A leucine on a loop of the fibronectin type-III domain of human ELFN1 stood out in this site, with side chains from two antibody loops gathered against it. The binder was an antibody Fv, and each of its chains is numbered sequentially here. Every structure and outcome described was a computed prediction, and none was measured in a laboratory.

Target sequence: QAEARPLIKVKQLTQNSATITVQLPSPFHRMYTLEHFNNSKASTVSRLTKAQEEIRLTNLFTLTNYTYCVVSTSAGLRHNHTCLTICL

Starting design: VH: QITLKESGPTLVKPTQTLTLTCTVSGFSLTDYLVNWIRQPPGKALEWLGVIGRSGDTKYNAAFMSRLTITKDNSKNQVVLTMNNMDPVDTATYYCARRGMVVNLLALDYWGQGTLVTVSS VL: DIQMTQSPSSLSASVGDRVTITCKASQHIIYNLAWYQQKPGKAPKLLIYDASNRATGVPDRFSGSGYGTDFTFTISSLQPEDIATYFCQQYYRAPFTFGQGTKLEIK

Structure prediction before any mutation:
């Protein structure tokens, strides 16, 4: 059986926003979050509780790279599953 | 077929202003970002700046006081202007395209490069 | 600014050898790293993007890996046409800096 991974796709981009979809593997054995990396630090954008979520990212600047990762924590260990980088 | 081509080669004297034109084909400047990069002889590549789809710019702070990037979408041209040239600015200058897809932000197509020589 | 440090600065290897080049970032850059090949007198050519993905038309012998600060570029079986200088570049945060390069020669 192939092991499913979280997927991040871009649904829509504007001059100052992005809409992404996140698809999580089922069943959920972990707590998933969407995180944004800025200045080498990660911050939580949203908890991910559904098999498919749509997330609108607003107040984005042009010519700026924004990296978002689906991350889970299990037994105190942080696992980075997949990332997406966008630039408007 | 995607292409970028820098004007030149160019010889300038110290203190003069450099102007380079990058002519692009096979893609629209309203859809892609264009970067300028230079390579001094025998040295590492240096990123100079980028012009965005809407015409906004971001510059390397080391050069921003004398660097301007503009474009003309209808002419498929991106123009680099660098004031107050010095012999240390002698390098091959490249324009390069940044991929539009959010998963490919590397410089996927490069011009052949143009030699700029700054000497008395 | 994010510094990119390549190792080694130069490398000599035989046809058929496995070649490994490393690139270290001074700050965490996730996977926002590319590898380029530059032959003498030519513009750089993109080989690997997002640390591990081969660009279109790049032979399977070229590969990349890494995440965070430590990245590796590998040629699984060196060919004569692979003589070049190889550069990494981060595109996580402007200025989008390059490594100093690794000059690869055939013995």
């Amino acid at each position: 059986q192939a092991e499913a991974r979280p997927l991040i796709k871009v649904k829509q981009l504007t001059q100052n926003s992005a809409t992404i979809t996140v698809q999580l593997p089922s069943p959920f054995h972990r707590m998933y979050t969407l995180e944004h990396f800025n200045n080498s630090k990660a911050s939580t954008v949203s908890r991910l509780t559904k098999a498919q979520e749509e997330i609108r990212l607003t107040n984005l600047f042009t010519l700026t790279n924004y990296t978002y990762c689906v991350v889970s924590t299990s037994a105190g260990l942080r696992h980075n599953h997949t990332c997406l980088t966008i630039c408007l | 077929q995607i292409t970028l081509k820098e004007s030149g080669p160019t010889l300038v004297k110290p203190t003069q202003t450099l102007t380079l034109t990058c002519t692009v084909s096979g893609f629209s400047l309203t859809d892609y970002l264009v970067n300028w990069i230079r390579q001094p002889p025998g040295k590492a590549l240096e990123w100079l700046g980028v012009i965005g789809r809407s015409g906004d710019t971001k510059y390397n702070a080391a050069f921003m006081s004398r660097l301007t990037i503009t474009k003309d979408n209808s002419k498929n041209q991106v123009v680099l202007t660098m004031n107050n040239m010095d012999p240390v600015d002698t390098a091959t200058y490249y324009c390069a395209r940044r991929g539009m897809v959010v998963n490919l932000l590397a410089l996927d197509y490069w011009g052949q490069g143009t030699l700029v020589t700054v000497s008395s | 600014d994010i510094q990119m440090t390549q190792s080694p600065s130069s490398l000599s290897a035989s046809v058929g050898d496995r070649v490994t080049i490393t690139c270290k970032a001074s700050q965490h850059i996730i996977y926002n790293l590319a590898w380029y090949q530059q032959k003498p007198g030519k513009a750089p050519k993109l080989l690997i993007y997002d640390a591990s993905n081969r660009a279109t038309g790049v032979p399977d012998r070229f590969s990349g890996s890494g995440y965070g600060t430590d990245f590796t570029f590998t040629i699984s079986s060196l060919q004569p046409e692979d003589i070049a200088t190889y550069f990494c570049q981060q595109y996580y945060r402007a200025p989008f800096t390059f490594g100093q390069g690794t000059k690869l020669e055939i013995k």

That leucine was target Leu63, contacted by VH Leu33, Asp56 and Lys58. CDR-H3 and CDR-L1 met the target stretch from Cys83 to Cys87, VL also reached target Phe37, Asn39 and Ser40, and both chains hydrogen-bonded to target Asn65. Each mutant was made from the current lead and compared with it.

## Mutant 1: VL Y31F

The CDR-L1 swap Y31F was predicted to be harmless, and the lead did not change. VL Tyr31 had rested against target Cys83 and hydrogen-bonded to Thr85 and the backbone of Leu84 and Thr85. Phenylalanine, lacking the hydroxyl, lost those bonds but lay against Cys83 and Leu84, which may have compensated. A bond from VL Tyr67 to target Asn80 also disappeared.

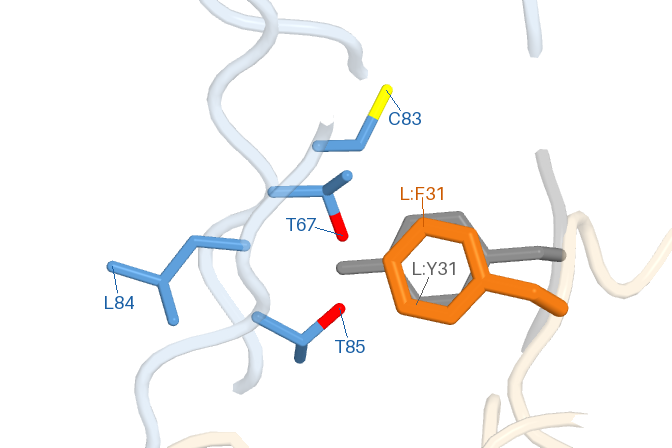
VL Y31F near target Thr67, Cys83, Leu84 and Thr85, with the old side chain gray, the new one orange and target residues blue. The close-ups each come from a single predicted structure, whose polar contacts are dashed; some don't hold up in repeat predictions, and the text doesn't count them.

## Mutant 2: VL Y92I

Y92I in CDR-L3 ranked about level and was not kept. VL Tyr92 had only brushed target Phe37 to Ser40, Asn65 and Thr67, and the smaller isoleucine brushed Asn65 alone. VH Arg53 also left target Leu88. The ring apparently contributed little in this design.

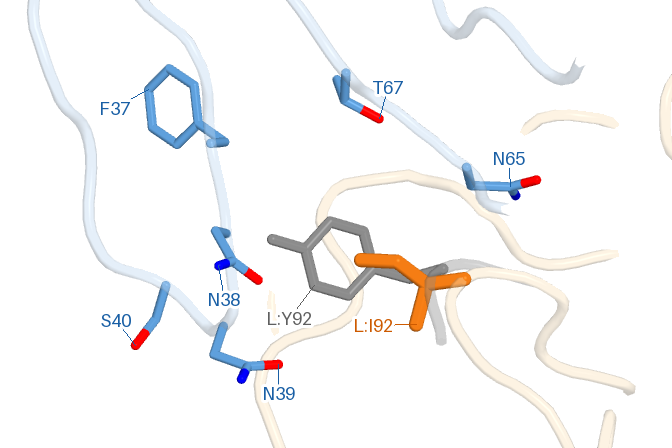
VL Y92I beside target Phe37 to Ser40, Asn65 and Thr67.

## Mutant 3: VL R93D

The predicted effect of R93D in CDR-L3 was neutral, so arginine stayed. Its hydrogen bond to target Asn39 gave way to faint contact with Asn39 and Asn65. Both are uncharged, which may explain why a charge reversal was tolerated.

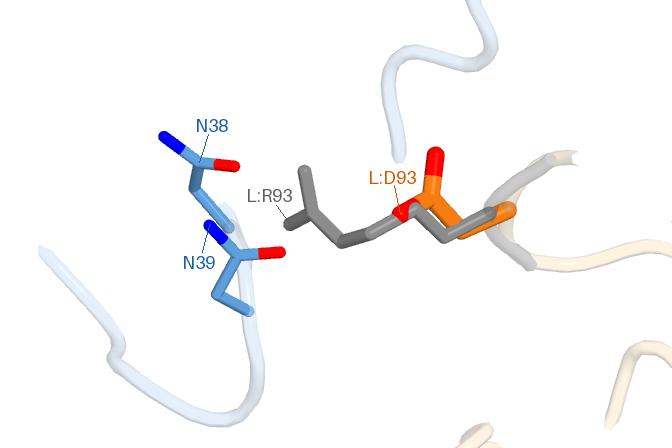
VL R93D with target Asn38 and Asn39.

## Mutant 4: VL H28D

H28D in CDR-L1 left the ranking essentially unchanged and was not carried forward. Aspartate preserved the histidine's contact with target Ser40 and added a hydrogen bond to it, while VL Tyr67 lost its bond to target Asn80.

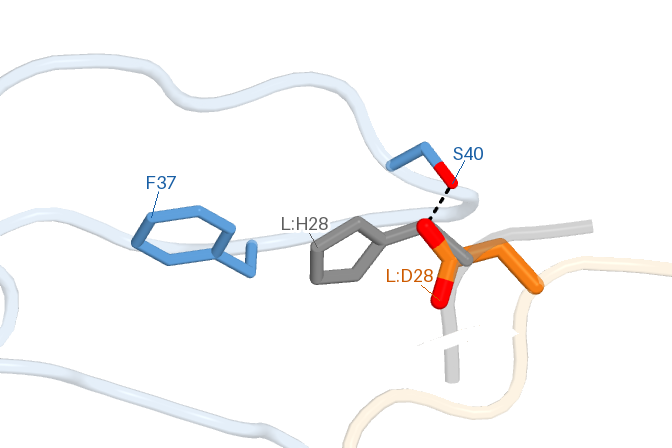
VL H28D near target Phe37 and Ser40.

## Mutant 5: VH R98L and VL Y91F

With R98L in CDR-H3 and Y91F in CDR-L3, the mutant ranked lower and was dropped. VH Arg98 and the backbone of VL Tyr91 had both hydrogen-bonded to target Asn65. The mutant could not be placed reliably on the target, so its contacts were unknown. Leucine cannot replace arginine's side-chain bond, whereas phenylalanine keeps the same backbone. That made R98L the likelier cause, though neither swap was tested alone.

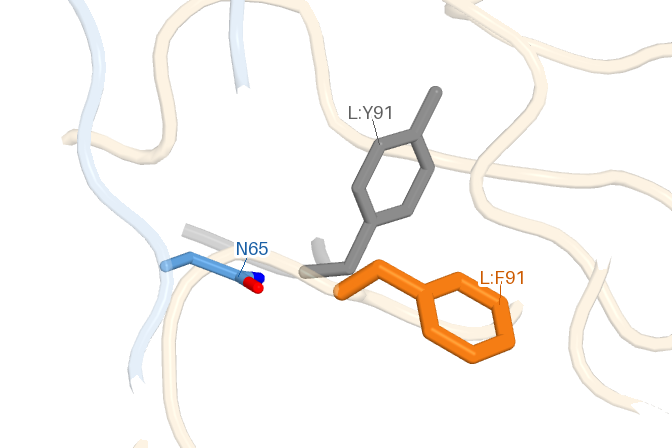
VL Y91F beside target Asn65.

## Mutant 6: VH T57M

T57M in CDR-H2 was predicted to be neither helpful nor harmful, and threonine was retained. Both side chains merely grazed target Leu63, so the extra length found no use. VH Arg53 came away from target Leu88, and VH Leu105 from target Cys87, at no evident cost.

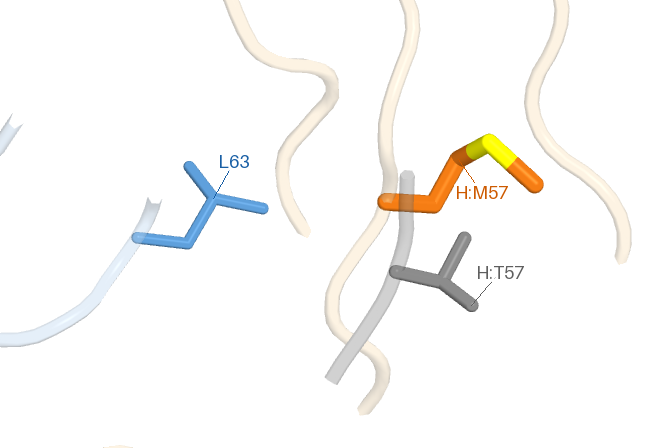
VH T57M next to target Leu63.

## Mutant 7: VL I30L

The modelled interface improved with I30L in CDR-L1, and this mutant became the current lead. VL Ile30 had sat against target Phe37 and Thr67, and leucine held both while reaching Asn39. VL His28 gained packing and a backbone hydrogen bond with target Asn39, and VL Tyr92 bonded to target Asn38. The contacts of VH Arg53 with target Leu88 and VL Tyr67 with target Asn80 were lost. Moving the branch one carbon away from the backbone probably let VL settle against the target loop.

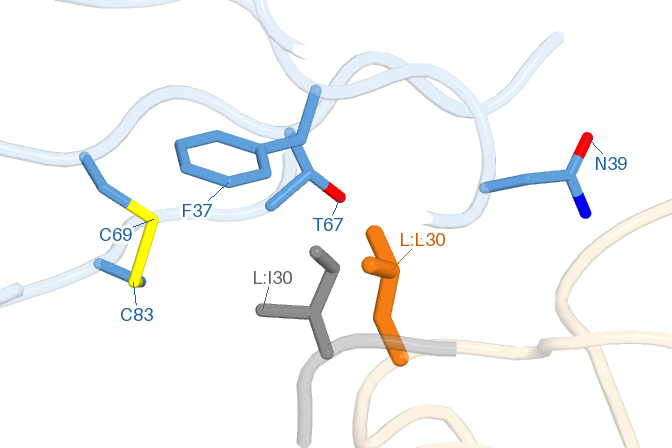
VL I30L among target Phe37, Asn39, Thr67, Cys69 and Cys83.

## Mutant 8: VH L33F

The L33F mutant, altered in CDR-H1, was predicted to bind more tightly and took over as lead. VH Leu33 had touched only target Leu63, but phenylalanine spanned Leu63, Cys87 and Leu88. The broad ring seemed to suit this nonpolar patch, formed by two separate parts of the target chain.

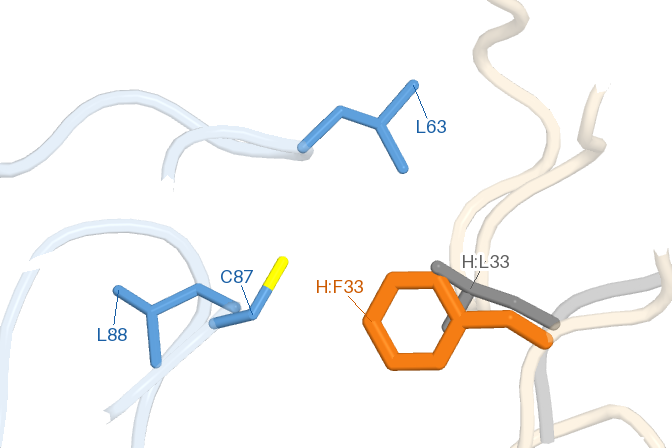
VH L33F with target Leu63, Cys87 and Leu88.

## Mutant 9: VH F33V and VL L30S

Combining F33V in CDR-H1 with L30S in CDR-L1 was predicted to be very harmful, and the lead stood. VH Val33 kept target Leu63 but fell short of Cys87 and Leu88. VL Ser30 gave up target Phe37 and Asn39 and scarcely reached Thr67. VH Arg98 lost its bond to target Asn65 and VL Tyr31 its contact with target Thr67, although VL Arg93 bonded to target Asn39. Shrinking two hydrophobic side chains probably loosened both patches, but their shares could not be separated.

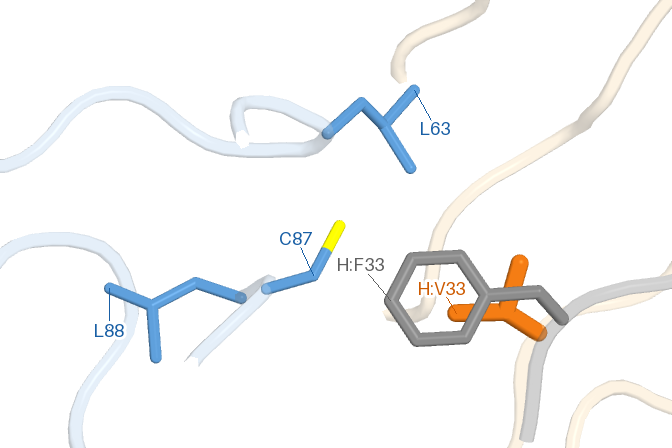
VH F33V with target Leu63, Cys87 and Leu88.

## Mutant 10: VH D56Y and VH L105H

D56Y in CDR-H2 together with L105H in CDR-H3 ranked far lower and was set aside. VH Asp56 had hydrogen-bonded to target Thr62 and leaned on Leu63, while VH Leu105 had covered target Thr85 and Cys87. No dependable arrangement emerged for the mutant complex. Either the bulk of tyrosine or the polarity of histidine could have been responsible.

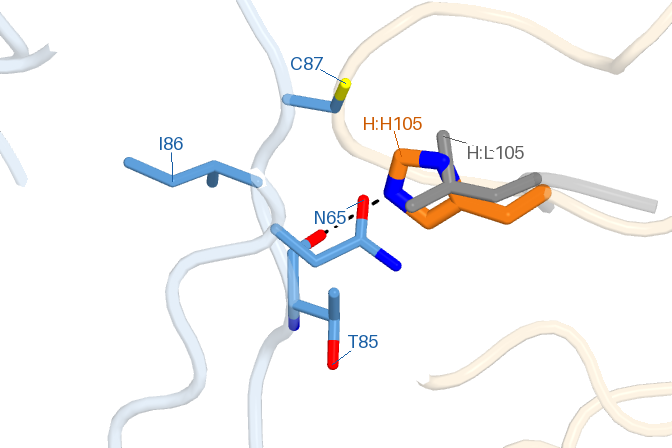
VH L105H near target Asn65, Thr85, Ile86 and Cys87.

## Mutant 11: VH L104S and VL H28D

The predicted effect of L104S in CDR-H3 plus H28D in CDR-L1 was negative, and neither was kept. VH position 104 had no lasting target contact before or after. VL Asp28 lost the histidine's backbone bond to target Asn39 and its packing with Asn39 and Ser40. VL Tyr31 traded target Thr67 for new contacts with Cys83 and Leu84, and VL Arg93 bonded to target Asn39.

H28D had been harmless before I30L, when the histidine had less to lose. That may explain the difference, but L104S could also have unsettled CDR-H3 from within.

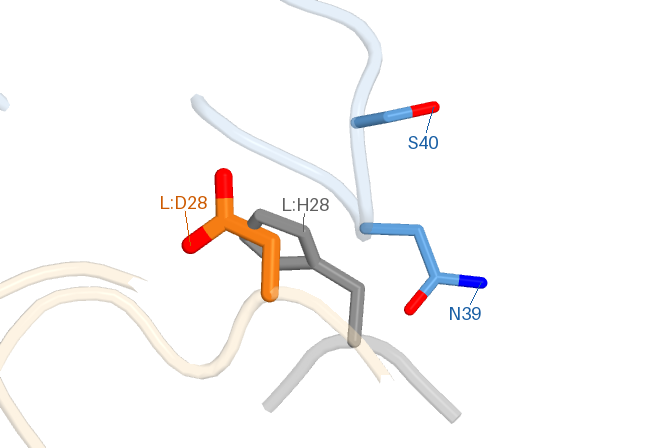
VL H28D beside target Asn39 and Ser40.

## Mutant 12: VH V102S and VL N32L

Pairing V102S in CDR-H3 with N32L in CDR-L1 was predicted to be helpful, and both entered the lead. VH Val102 had lain against target Val10 and Leu84. Serine instead hydrogen-bonded to the backbone of target Thr85 through both its own backbone and its hydroxyl. VL Asn32 by then only skimmed target Asn65, Thr67 and Thr85, whereas leucine packed against Thr85.

VH Met100 also gained a backbone-to-backbone bond with target Cys87, and VH Val101 met target Val10, while VH Leu105 left Cys87. The pattern suggested that CDR-H3 had paired with the edge of the target strand, although neither swap could be credited alone.

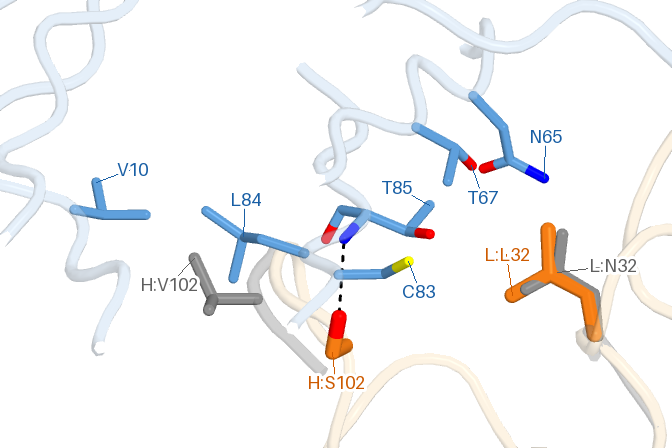
VH V102S and VL N32L with target Val10, Asn65, Thr67 and Cys83 to Thr85.

## Mutant 13: VL L30T

With L30T in CDR-L1 the modelled interface deteriorated sharply, so leucine remained. Threonine lost target Phe37, Asn39 and Thr67 and found no stable partner. The links from VL His28 to target Asn39 and from VL Tyr92 to target Asn38, which had arrived with leucine, went too. A short, polar side chain apparently could not support that network.

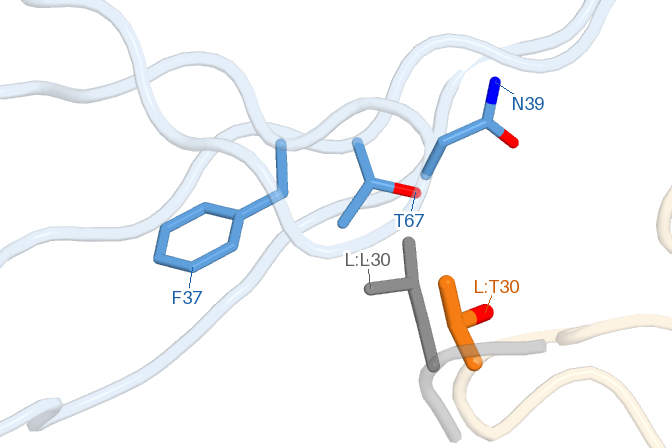
VL L30T facing target Phe37, Asn39 and Thr67.

## Mutant 14: VH S54T

S54T in CDR-H2 ranked alongside the current lead and was not adopted. The added methyl group turned serine's glancing contact with target Gln15 into packing, without a predicted benefit.

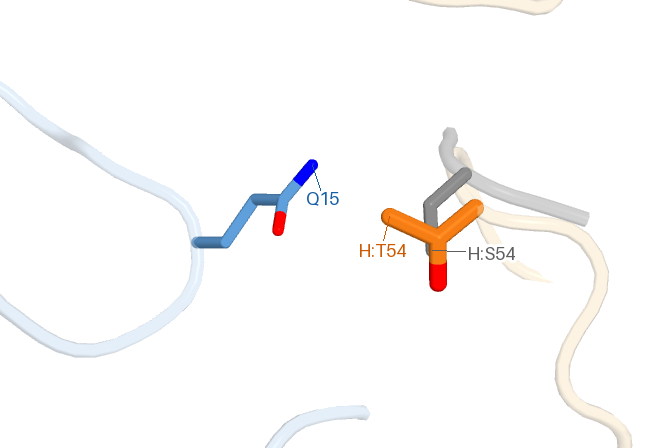
VH S54T beside target Gln15.

## Mutant 15: VH G52L and VH S54H

The mutant carrying G52L and S54H in CDR-H2 was predicted to bind much more weakly and was discarded. VH Gly52 had hardly touched target Leu63, while leucine pressed against Thr62 and Leu63. VH His54 packed against target Gln15, VH Val50 against target Leu63 and VL Leu32 against target Asn65. However, VH Asp56 lost its packing with Leu63, and VH Lys58 its bond to that residue's backbone. A side chain at VH position 52 may have crowded them out, though a role for the histidine was not excluded.

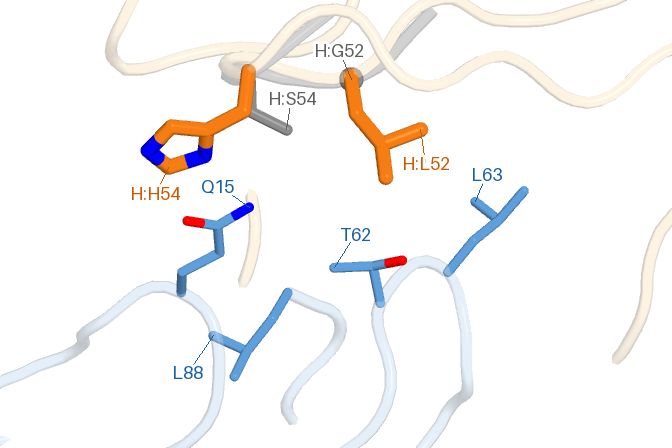
VH G52L and S54H among target Gln15, Thr62, Leu63 and Leu88.

## Mutant 16: VH S54L

S54L in CDR-H2 was predicted to be harmless but did not displace the lead. Leucine packed against target Gln15, which serine had only grazed. Tolerance of both threonine and leucine here pointed toward G52L as the trouble in the previous mutant.

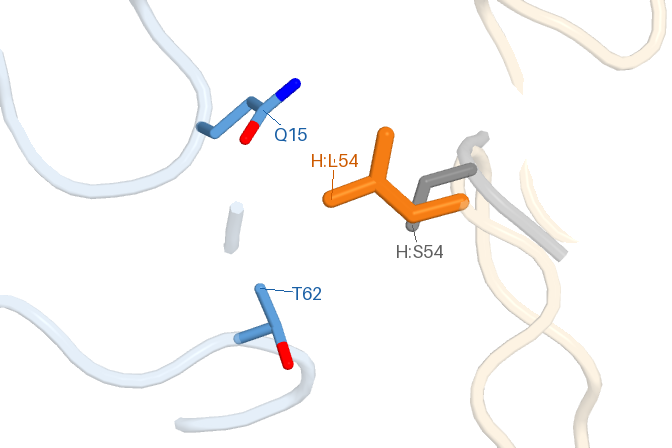
VH S54L near target Gln15 and Thr62.

## The resulting design and the site's preferences

The best design was mutant 12, carrying VH L33F and V102S with VL I30L and N32L. It ranked far higher than the start, and its interface was predicted with moderate confidence.

Final design: VH: QITLKESGPTLVKPTQTLTLTCTVSGFSLTDYFVNWIRQPPGKALEWLGVIGRSGDTKYNAAFMSRLTITKDNSKNQVVLTMNNMDPVDTATYYCARRGMVSNLLALDYWGQGTLVTVSS VL: DIQMTQSPSSLSASVGDRVTITCKASQHILYLLAWYQQKPGKAPKLLIYDASNRATGVPDRFSGSGYGTDFTFTISSLQPEDIATYFCQQYYRAPFTFGQGTKLEIK

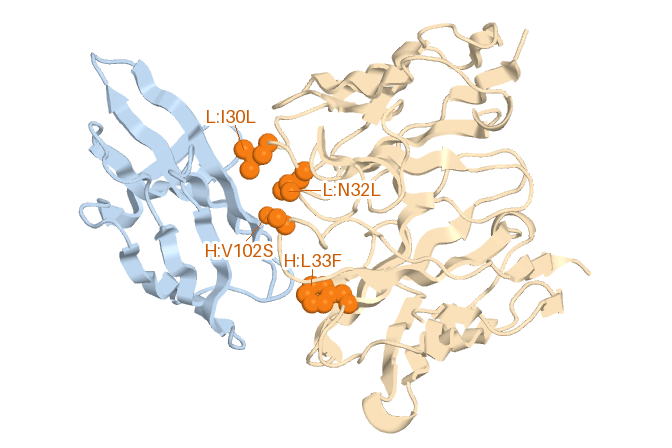
The whole final complex, with the target pale blue, the binder pale orange and side chains that differ from the start as orange spheres.

The predictions favored two hydrophobic anchors: leucine at VL 30 against target Phe37, Asn39 and Thr67, and phenylalanine at VH 33 across target Leu63, Cys87 and Leu88. They also favored serine at VH 102 together with leucine at VL 32, with CDR-H3 bonded to the target backbone at Thr85 and Cys87. The best design retained polar contacts from VH Asp56 and Lys58 to target Thr62 and Leu63, and from VH Arg98 to target Asn65, although none was tested singly.

Single swaps at VH 54 and 57 made little difference. The same held at VL 28, 31, 92 and 93, but those were tried before I30L changed the surrounding contacts. The predictions disfavored short polar residues at VL 30 and, on the weaker evidence of paired swaps, a small residue at VH 33, bulk at VH 52, and disturbance of VH Asp56, Arg98 or Leu105.